A nanobody against a bacterial KOW-like domain

The nanobody covered a surface of beta strands and adjoining loops, with a mix of charged, polar and hydrophobic side chains, on a translation elongation factor KOW-like domain-containing protein from Oceanospirillaceae. Every structure and binding effect was computed rather than measured.

Target sequence: MKVTSHVQREQGEWILHTVMVEGCDVPFKFKRKGKYQSLKGARVNMTYYSGQEVVAGMNFEVMKVVRIKRG

Starting nanobody: QVQLQESGGGLVQAGGSLRLSCAVSGITIDDSPMYWYRQAPGKQRELVAIIYSASYTPYADSAKGRFTISRDNTKNTVYLQMDNLKPEDTAVYYCNAFSHTTDYWGQGTQVTVSS

Predicted starting complex, target first:
């Protein structure tokens, strides 16, 4: 999967990562303790499942990432 | 330097429409999610709309069916079309962007809806 966008937002003690990929409109999201070098333009392998995110009363579909690796 | 400049706010009667613009410089927005927030007096800033792609634009319940977020990548600009405005939509509206790890905010544009 080719990454077209990678944003990293501080959320308390966590970093919320949002990854957009070619051919998919739904965002891929995961939390880590640290920031990454941007994955934009890289190919990645992900293990994920469909889920819901609630932000300020907004409920929408996201892909919840369990594991992500370059490659 | 990265700058976000909102415009298009103003005073409008209930039932009216406004189109907000967020002109972005210093970064390219075509790869990144973009956000509109608003803050009414005495309230916390709340998320109104997100654009992840042209086909995926979630809205707050208060905005669904009335507001439309869009972007024009050739102008590096994000829009918020607001229709059927209500007095409770009165707030300062802010656009928000990320580039890599940095959170950028505009200075806001005032929207006032009179009854």
């Amino acid at each position: 999967m080719k990454v077209t966008s990678h944003v990293q937002r501080e959320q308390g003690e966590w970093i919320l990562h949002t990854v957009m990929v070619e051919g998919c409109d739904v965002p891929f999201k995961f939390k880590r303790k640290g920031k990454y070098q941007s994955l934009k333009g890289a190919r990645v392998n992900m293990t994920y499942y469909s889920g819901q995110e609630v932000v300020a009363g907004m409920n929408f579909e996201v892909m919840k990432v369990v594991r992500i690796k370059r490659g | 330097q990265v700058q976000l400049q909102e415009s298009g706010g103003g005073l409008v009667q209930a039932g009216g429409s406004l189109r907000l613009s967020c002109a972005v410089s210093g970064i390219t927005i075509d790869d990144s999610p973009m956000y509109w927030y608003r803050q009414a007096p005495g309230k916390q800033r709340e998320l109104v709309a997100i654009i992840y792609s042209a086909s995926y634009t979630p809205y707050a319940d208060s905005a669904k069916g009335r507001f439309t977020i869009s972007r024009d990548n050739t102008k590096n600009t994000v829009y918020l079309q607001m229709d059927n405005l209500k007095p409770e939509d009165t707030a300062v509206y802010y656009c928000n962007a990320f580039s890599h790890t940095t959170d950028y905010w505009g200075q806001g544009t005032q929207v006032t809806v009179s009854s």

Residues were numbered sequentially along each chain, not by an antibody scheme. All substitutions were in the binder, and each mutant was compared with the parent sequence, meaning the best design up to that point.

The first mutant carried S53D, replacing a CDR2 serine hydrogen-bonded to target D25. It was predicted to bind far less tightly than the parent sequence and was dropped. No reliable complex emerged, but a carboxylate beside target D25 would probably be repelled.

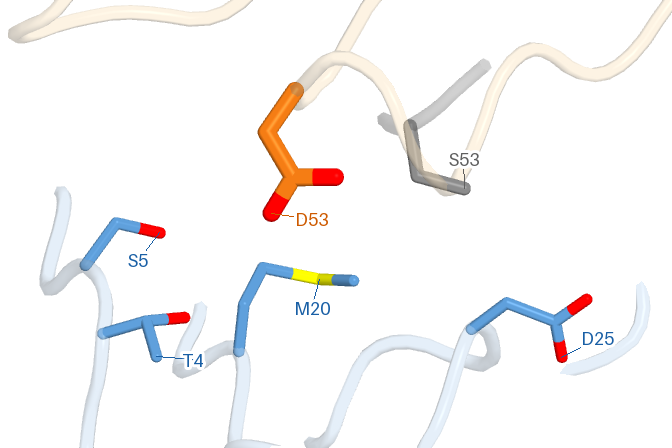
S53D near target M20 and D25, with the old side chain gray, the new one orange and target residues blue. Each close-up shows one of several predicted models, with close polar atoms joined by dashes; the text counts only contacts that most of the models share.

S53Y and Y56F in CDR2 came with D103I in CDR3. Binder S53 had bonded to target D25, and D103 had formed a salt bridge with target R9. Binder Y56 had rested on target D25, V26, P27 and F60 while hydrogen-bonding to the E61 backbone. With these substitutions, modelled binding appeared greatly diminished. The pose was uncertain, and none of the three could be blamed separately.

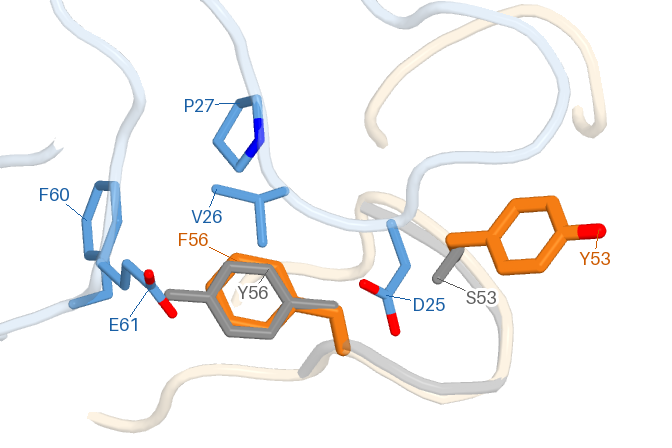
Y56F and S53Y near target D25, P27, F60 and E61.

Y35R, Y52G and F98W changed one residue in each CDR. Y35 had grazed target R9, Y52 had covered target M20, P27 and F60 and hydrogen-bonded to K29, and F98 had lain against target V7 and R9. Predicted binding was much lower, with no dependable pose. Removing the Y52 ring and placing a positive charge near target R9 were both plausible causes.

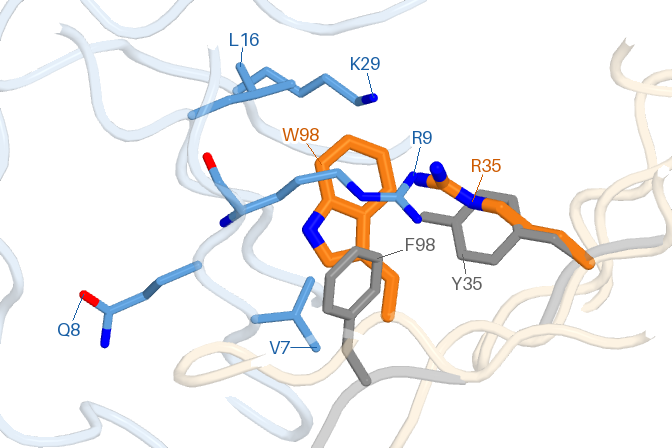
F98W and Y35R laid onto the earlier design's pose, near target V7, Q8 and R9.

H100G removed a CDR3 histidine that touched target S38 and shared a backbone hydrogen bond with target Q8. The substitution was predicted to make binding much tighter, and this mutant became the parent sequence. Glycine only brushed target H6, Q8 and S38. Elsewhere, binder P33, Y35 and S53 settled against target M20, R9 and D25 respectively, while some contacts with target K29, V55 and M58 lapsed. The local contacts did not explain the gain, though glycine's backbone freedom may have let the binder seat differently.

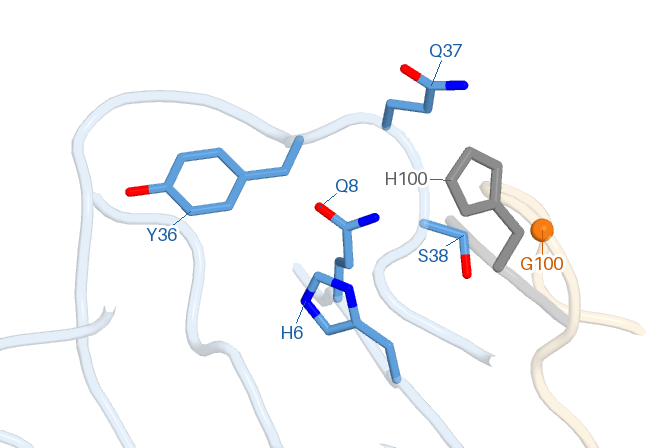
H100G near target H6, Q8 and S38.

P33V in CDR1 was combined with F98L and T101S in CDR3. P33 had touched target V7 and M20, F98 had covered target H6, V7 and Q8, and T101 had made a backbone hydrogen bond with target K35. In the model this binder stuck far better than the parent sequence, and replaced it. V33 kept target V7, L98 met target V7 and R9, and S101 lay against target Q8 and K35. Binder Y52 reached target T18 and recovered its bond to K29, while binder S53 let go of target D25. Compact side chains may have fitted this strand better, but no substitution was tested alone.

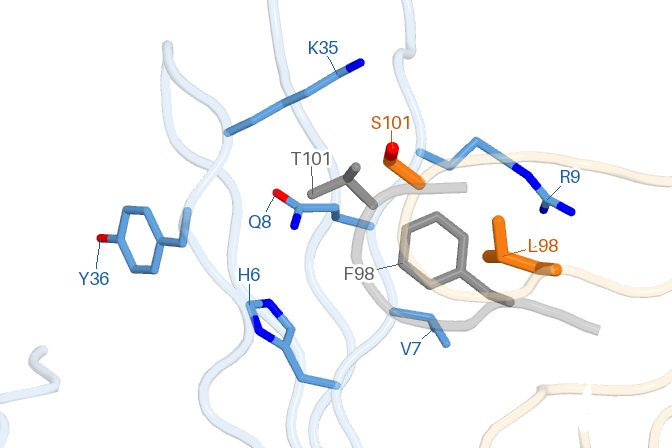
F98L and T101S near target V7, Q8, R9 and K35.

S32N, V33F and G100H followed. S32 had skimmed target V7, V33 had rested on it, and G100 by now shared a backbone hydrogen bond with target Q8. This variant was predicted to bind much less tightly. N32 made no lasting contact, F33 extended to target T18 and M20, and H100 engaged target H6, Q8, Y36 and S38. Binder Y35, however, lost target R9, suggesting that the larger residues gained contacts at their neighbours' expense.

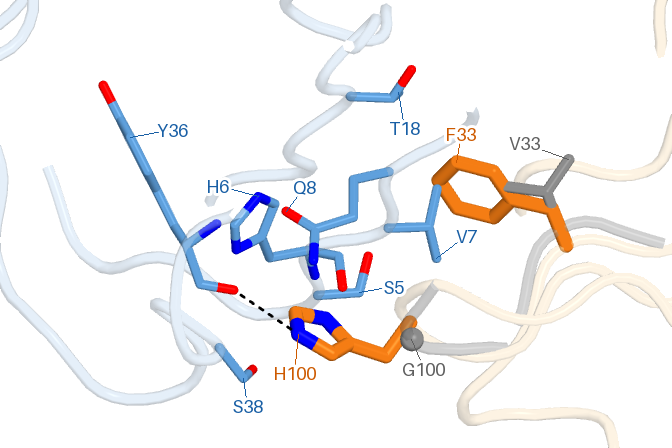
G100H and V33F near target H6, V7, Q8, T18 and S38.

The next mutant carried V33W, Y52E and T102N. V33 had touched target V7, Y52 had spanned target T18, M20, P27, K29 and F60, and T102 had grazed target Q8. In their presence, computed binding appeared diminished. W33 covered target V7, T18 and M20 and hydrogen-bonded to S5, but E52 kept only target M20, and N102 had no stable partner. The tryptophan may have partly made up for the missing tyrosine.

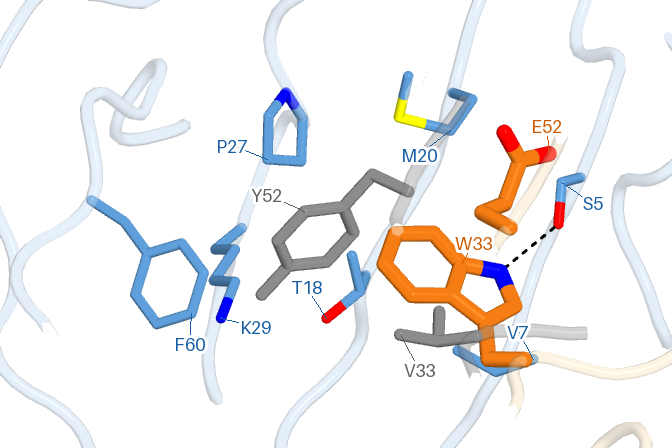
Y52E and V33W near target S5, V7, T18, M20 and K29.

L98Y replaced the leucine lying against target V7 and R9. Predicted binding was far lower, and no trustworthy pose was found. Phenylalanine had been accommodated here in earlier designs, so the longer, hydroxyl-bearing ring may have been too large or too polar for the altered loop.

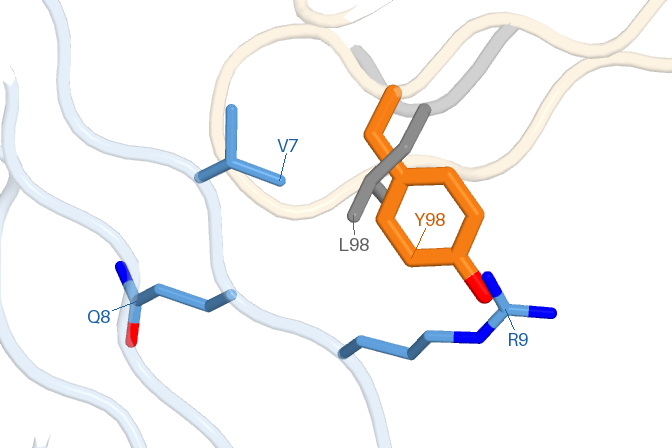
L98Y near target V7, Q8 and R9.

I50T, L98V and G100F were made together. I50 in CDR2 had contacted target M58 and F60, L98 target V7 and R9, and G100 the target Q8 backbone. Adding them was predicted to make binding much weaker. V98 kept the same partners and F100 spread over target H6, Q8, Q37 and S38, but T50 left the hydrophobic patch and binder Y35 lost target R9. A small polar residue at 50 or renewed bulk at 100 could have been responsible.

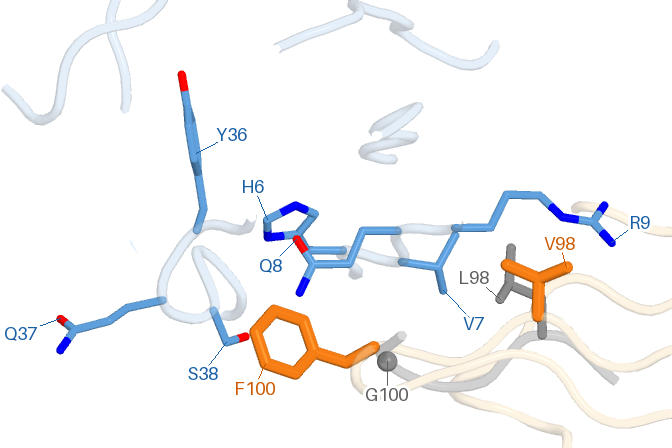
G100F and L98V near target H6, V7, Q8, R9 and S38.

Y35Q, Y59F and D103Q came next. Y35 had leaned on target R9 and hydrogen-bonded to it, D103 had formed a salt bridge with the same arginine, and Y59 had brushed target M58. The modelled binder stuck far worse than the parent sequence. Q35 made no consistent contact, Q103 scarcely reached target R9, and F59 behaved like the tyrosine. Releasing the arginine was the likeliest cost, since glutamine offers neither a ring nor a countercharge.

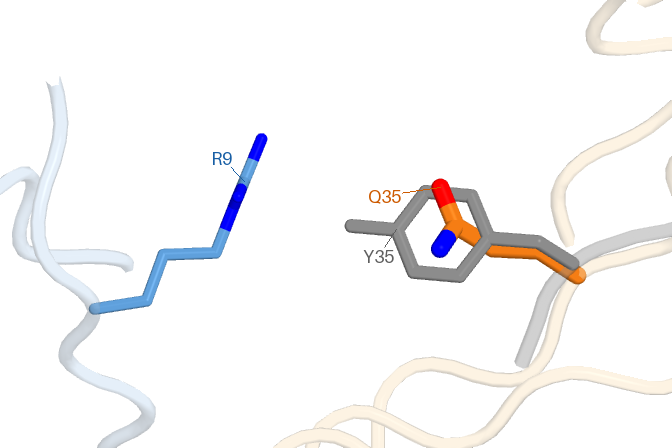
Y35Q near target R9.

S53R, Y56K and P58L all fell in CDR2. S53 had grazed target M20 and D25, Y56 had contacted target D25, P27, F60 and the E61 backbone, and P58 had sat on target F60. This variant was predicted to bind far less tightly. Its placement was unreliable, so disrupted packing around target F60 remained only a guess.

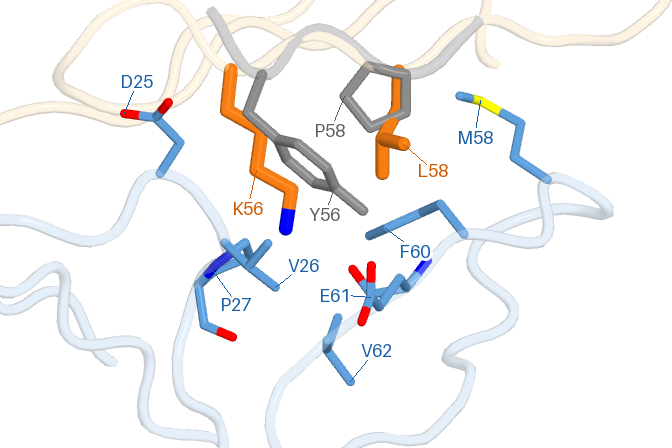
Y56K and P58L laid onto the earlier design's pose, near target D25, P27, F60 and E61.

P58Y changed only the proline on target F60. With tyrosine there, predicted binding appeared sharply diminished. Y58 touched target V55, M58 and F60 and hydrogen-bonded to the V55 and M58 backbones, but binder framework residue L47 lost target V55, A56 and M58. The ring probably displaced existing hydrophobic packing.

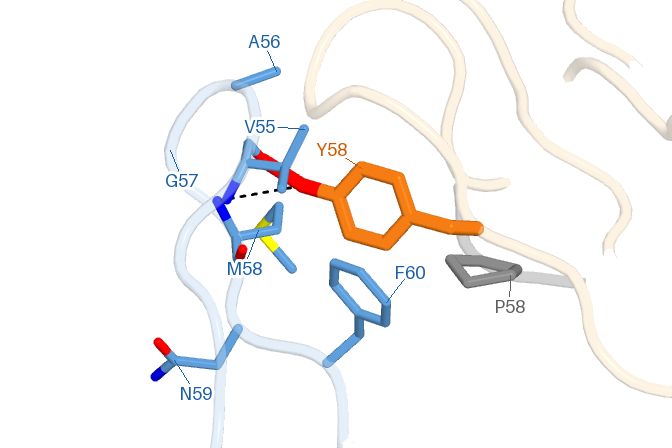
P58Y near target V55, M58 and F60.

D31Q in CDR1 accompanied Y56L and Y59F. D31 had formed a salt bridge with target K40, Y56 had engaged target D25, P27, F60 and E61, and Y59 had skimmed target M58. Computed binding was much lower. Q31 hydrogen-bonded to target K40 and the T4 backbone, L56 retained only target P27, and F59 changed little. The lost charge pair and the reduced reach at 56 could both have contributed.

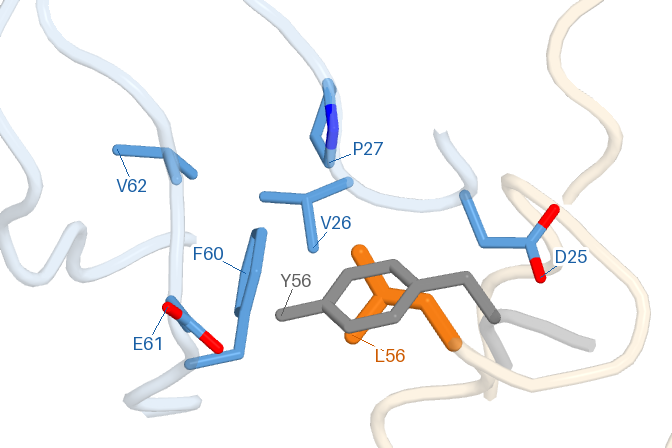
Y56L near target D25, P27, F60 and E61.

Y35V, I50M and S101I were combined. Y35 had held target R9, I50 had touched target M58 and F60, and S101 had lain against target Q8 and K35. Together they were expected to make binding far weaker. No credible pose was available to explain this, although valine could not have made the tyrosine's hydrogen bond.

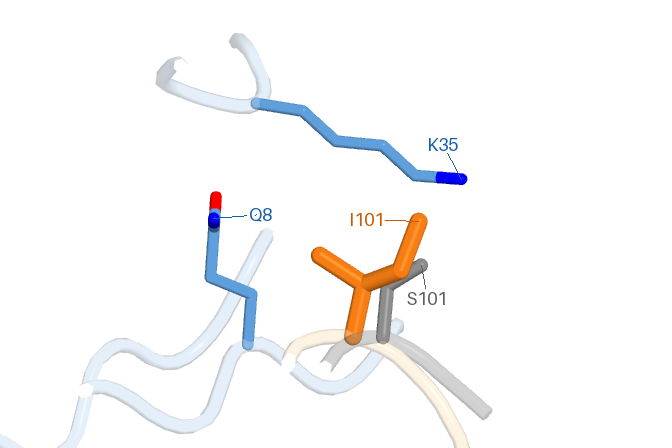
S101I near target Q8 and K35.

V33K replaced the valine resting on target V7. This binder was predicted to stick far worse than the parent sequence. K33 kept target V7 and hydrogen-bonded to S5, but binder Y35 lost its bond to target R9 and binder Y52 lost target T18. A long, charged side chain probably sat poorly in this largely nonpolar spot.

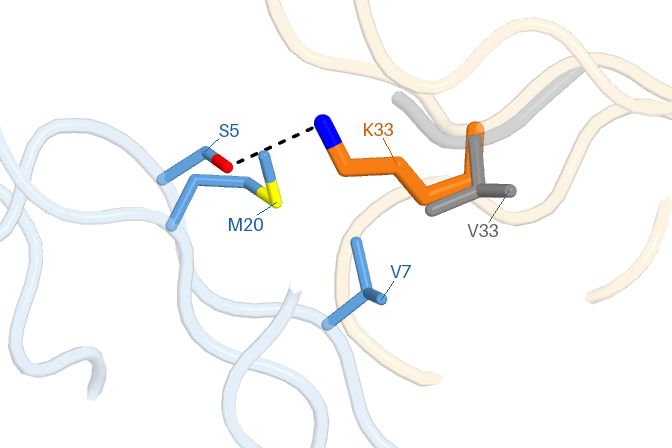
V33K near target S5, V7 and M20.

Y52I replaced the tyrosine that covered target T18, M20, P27, K29 and F60 and hydrogen-bonded to K29. The variant was predicted to bind much less tightly. I52 reached only target T18 and M20, and binder L47 and I50 both lost target M58. Hydrophobicity alone apparently could not replace the ring's reach and its hydroxyl.

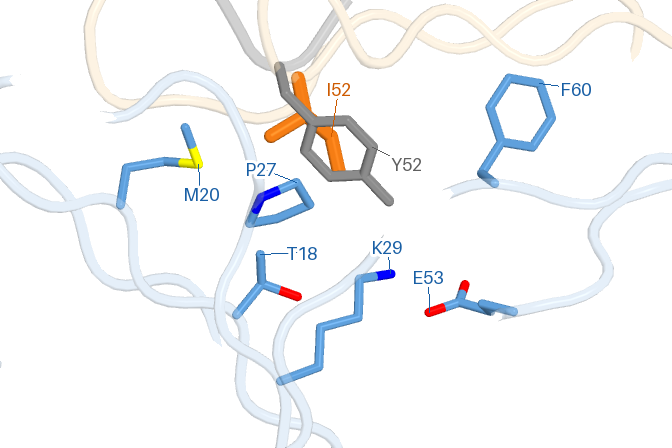
Y52I near target T18, M20, P27, K29 and F60.

The best design overall carried P33V, F98L, H100G and T101S. It had a confidently modelled interface and was predicted to bind far better than the starting nanobody.

Final sequence: QVQLQESGGGLVQAGGSLRLSCAVSGITIDDSVMYWYRQAPGKQRELVAIIYSASYTPYADSAKGRFTISRDNTKNTVYLQMDNLKPEDTAVYYCNALSGSTDYWGQGTQVTVSS

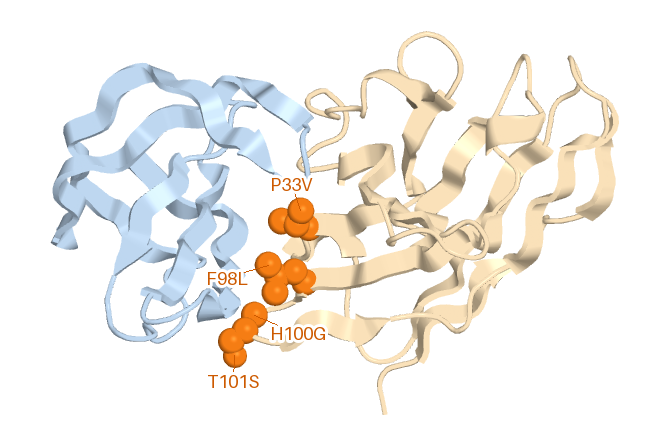
The final complex, with the target pale blue, the binder pale orange and side chains that differ from the start as orange spheres.

The predictions favored a binder with tyrosines at 52 and 56, covering target P27 and F60 while hydrogen-bonding to target K29 and the E61 backbone. Nonpolar binder L47, I50, P58 and A60 lined the patch around target V55, M58 and F60. Binder Y35 and D103 held target R9, and binder D31 paired with target K40, although these were only ever changed alongside other positions. Along the target strand from V7 to R9, the favored binder residues were compact: valine at 33, leucine at 98, glycine at 100 and serine at 101. Single substitutions argued against aspartate at 53, lysine at 33, isoleucine at 52 and tyrosine at 58 or 98. Larger side chains that gained contacts while existing ones were lost repeatedly came with weaker predicted binding.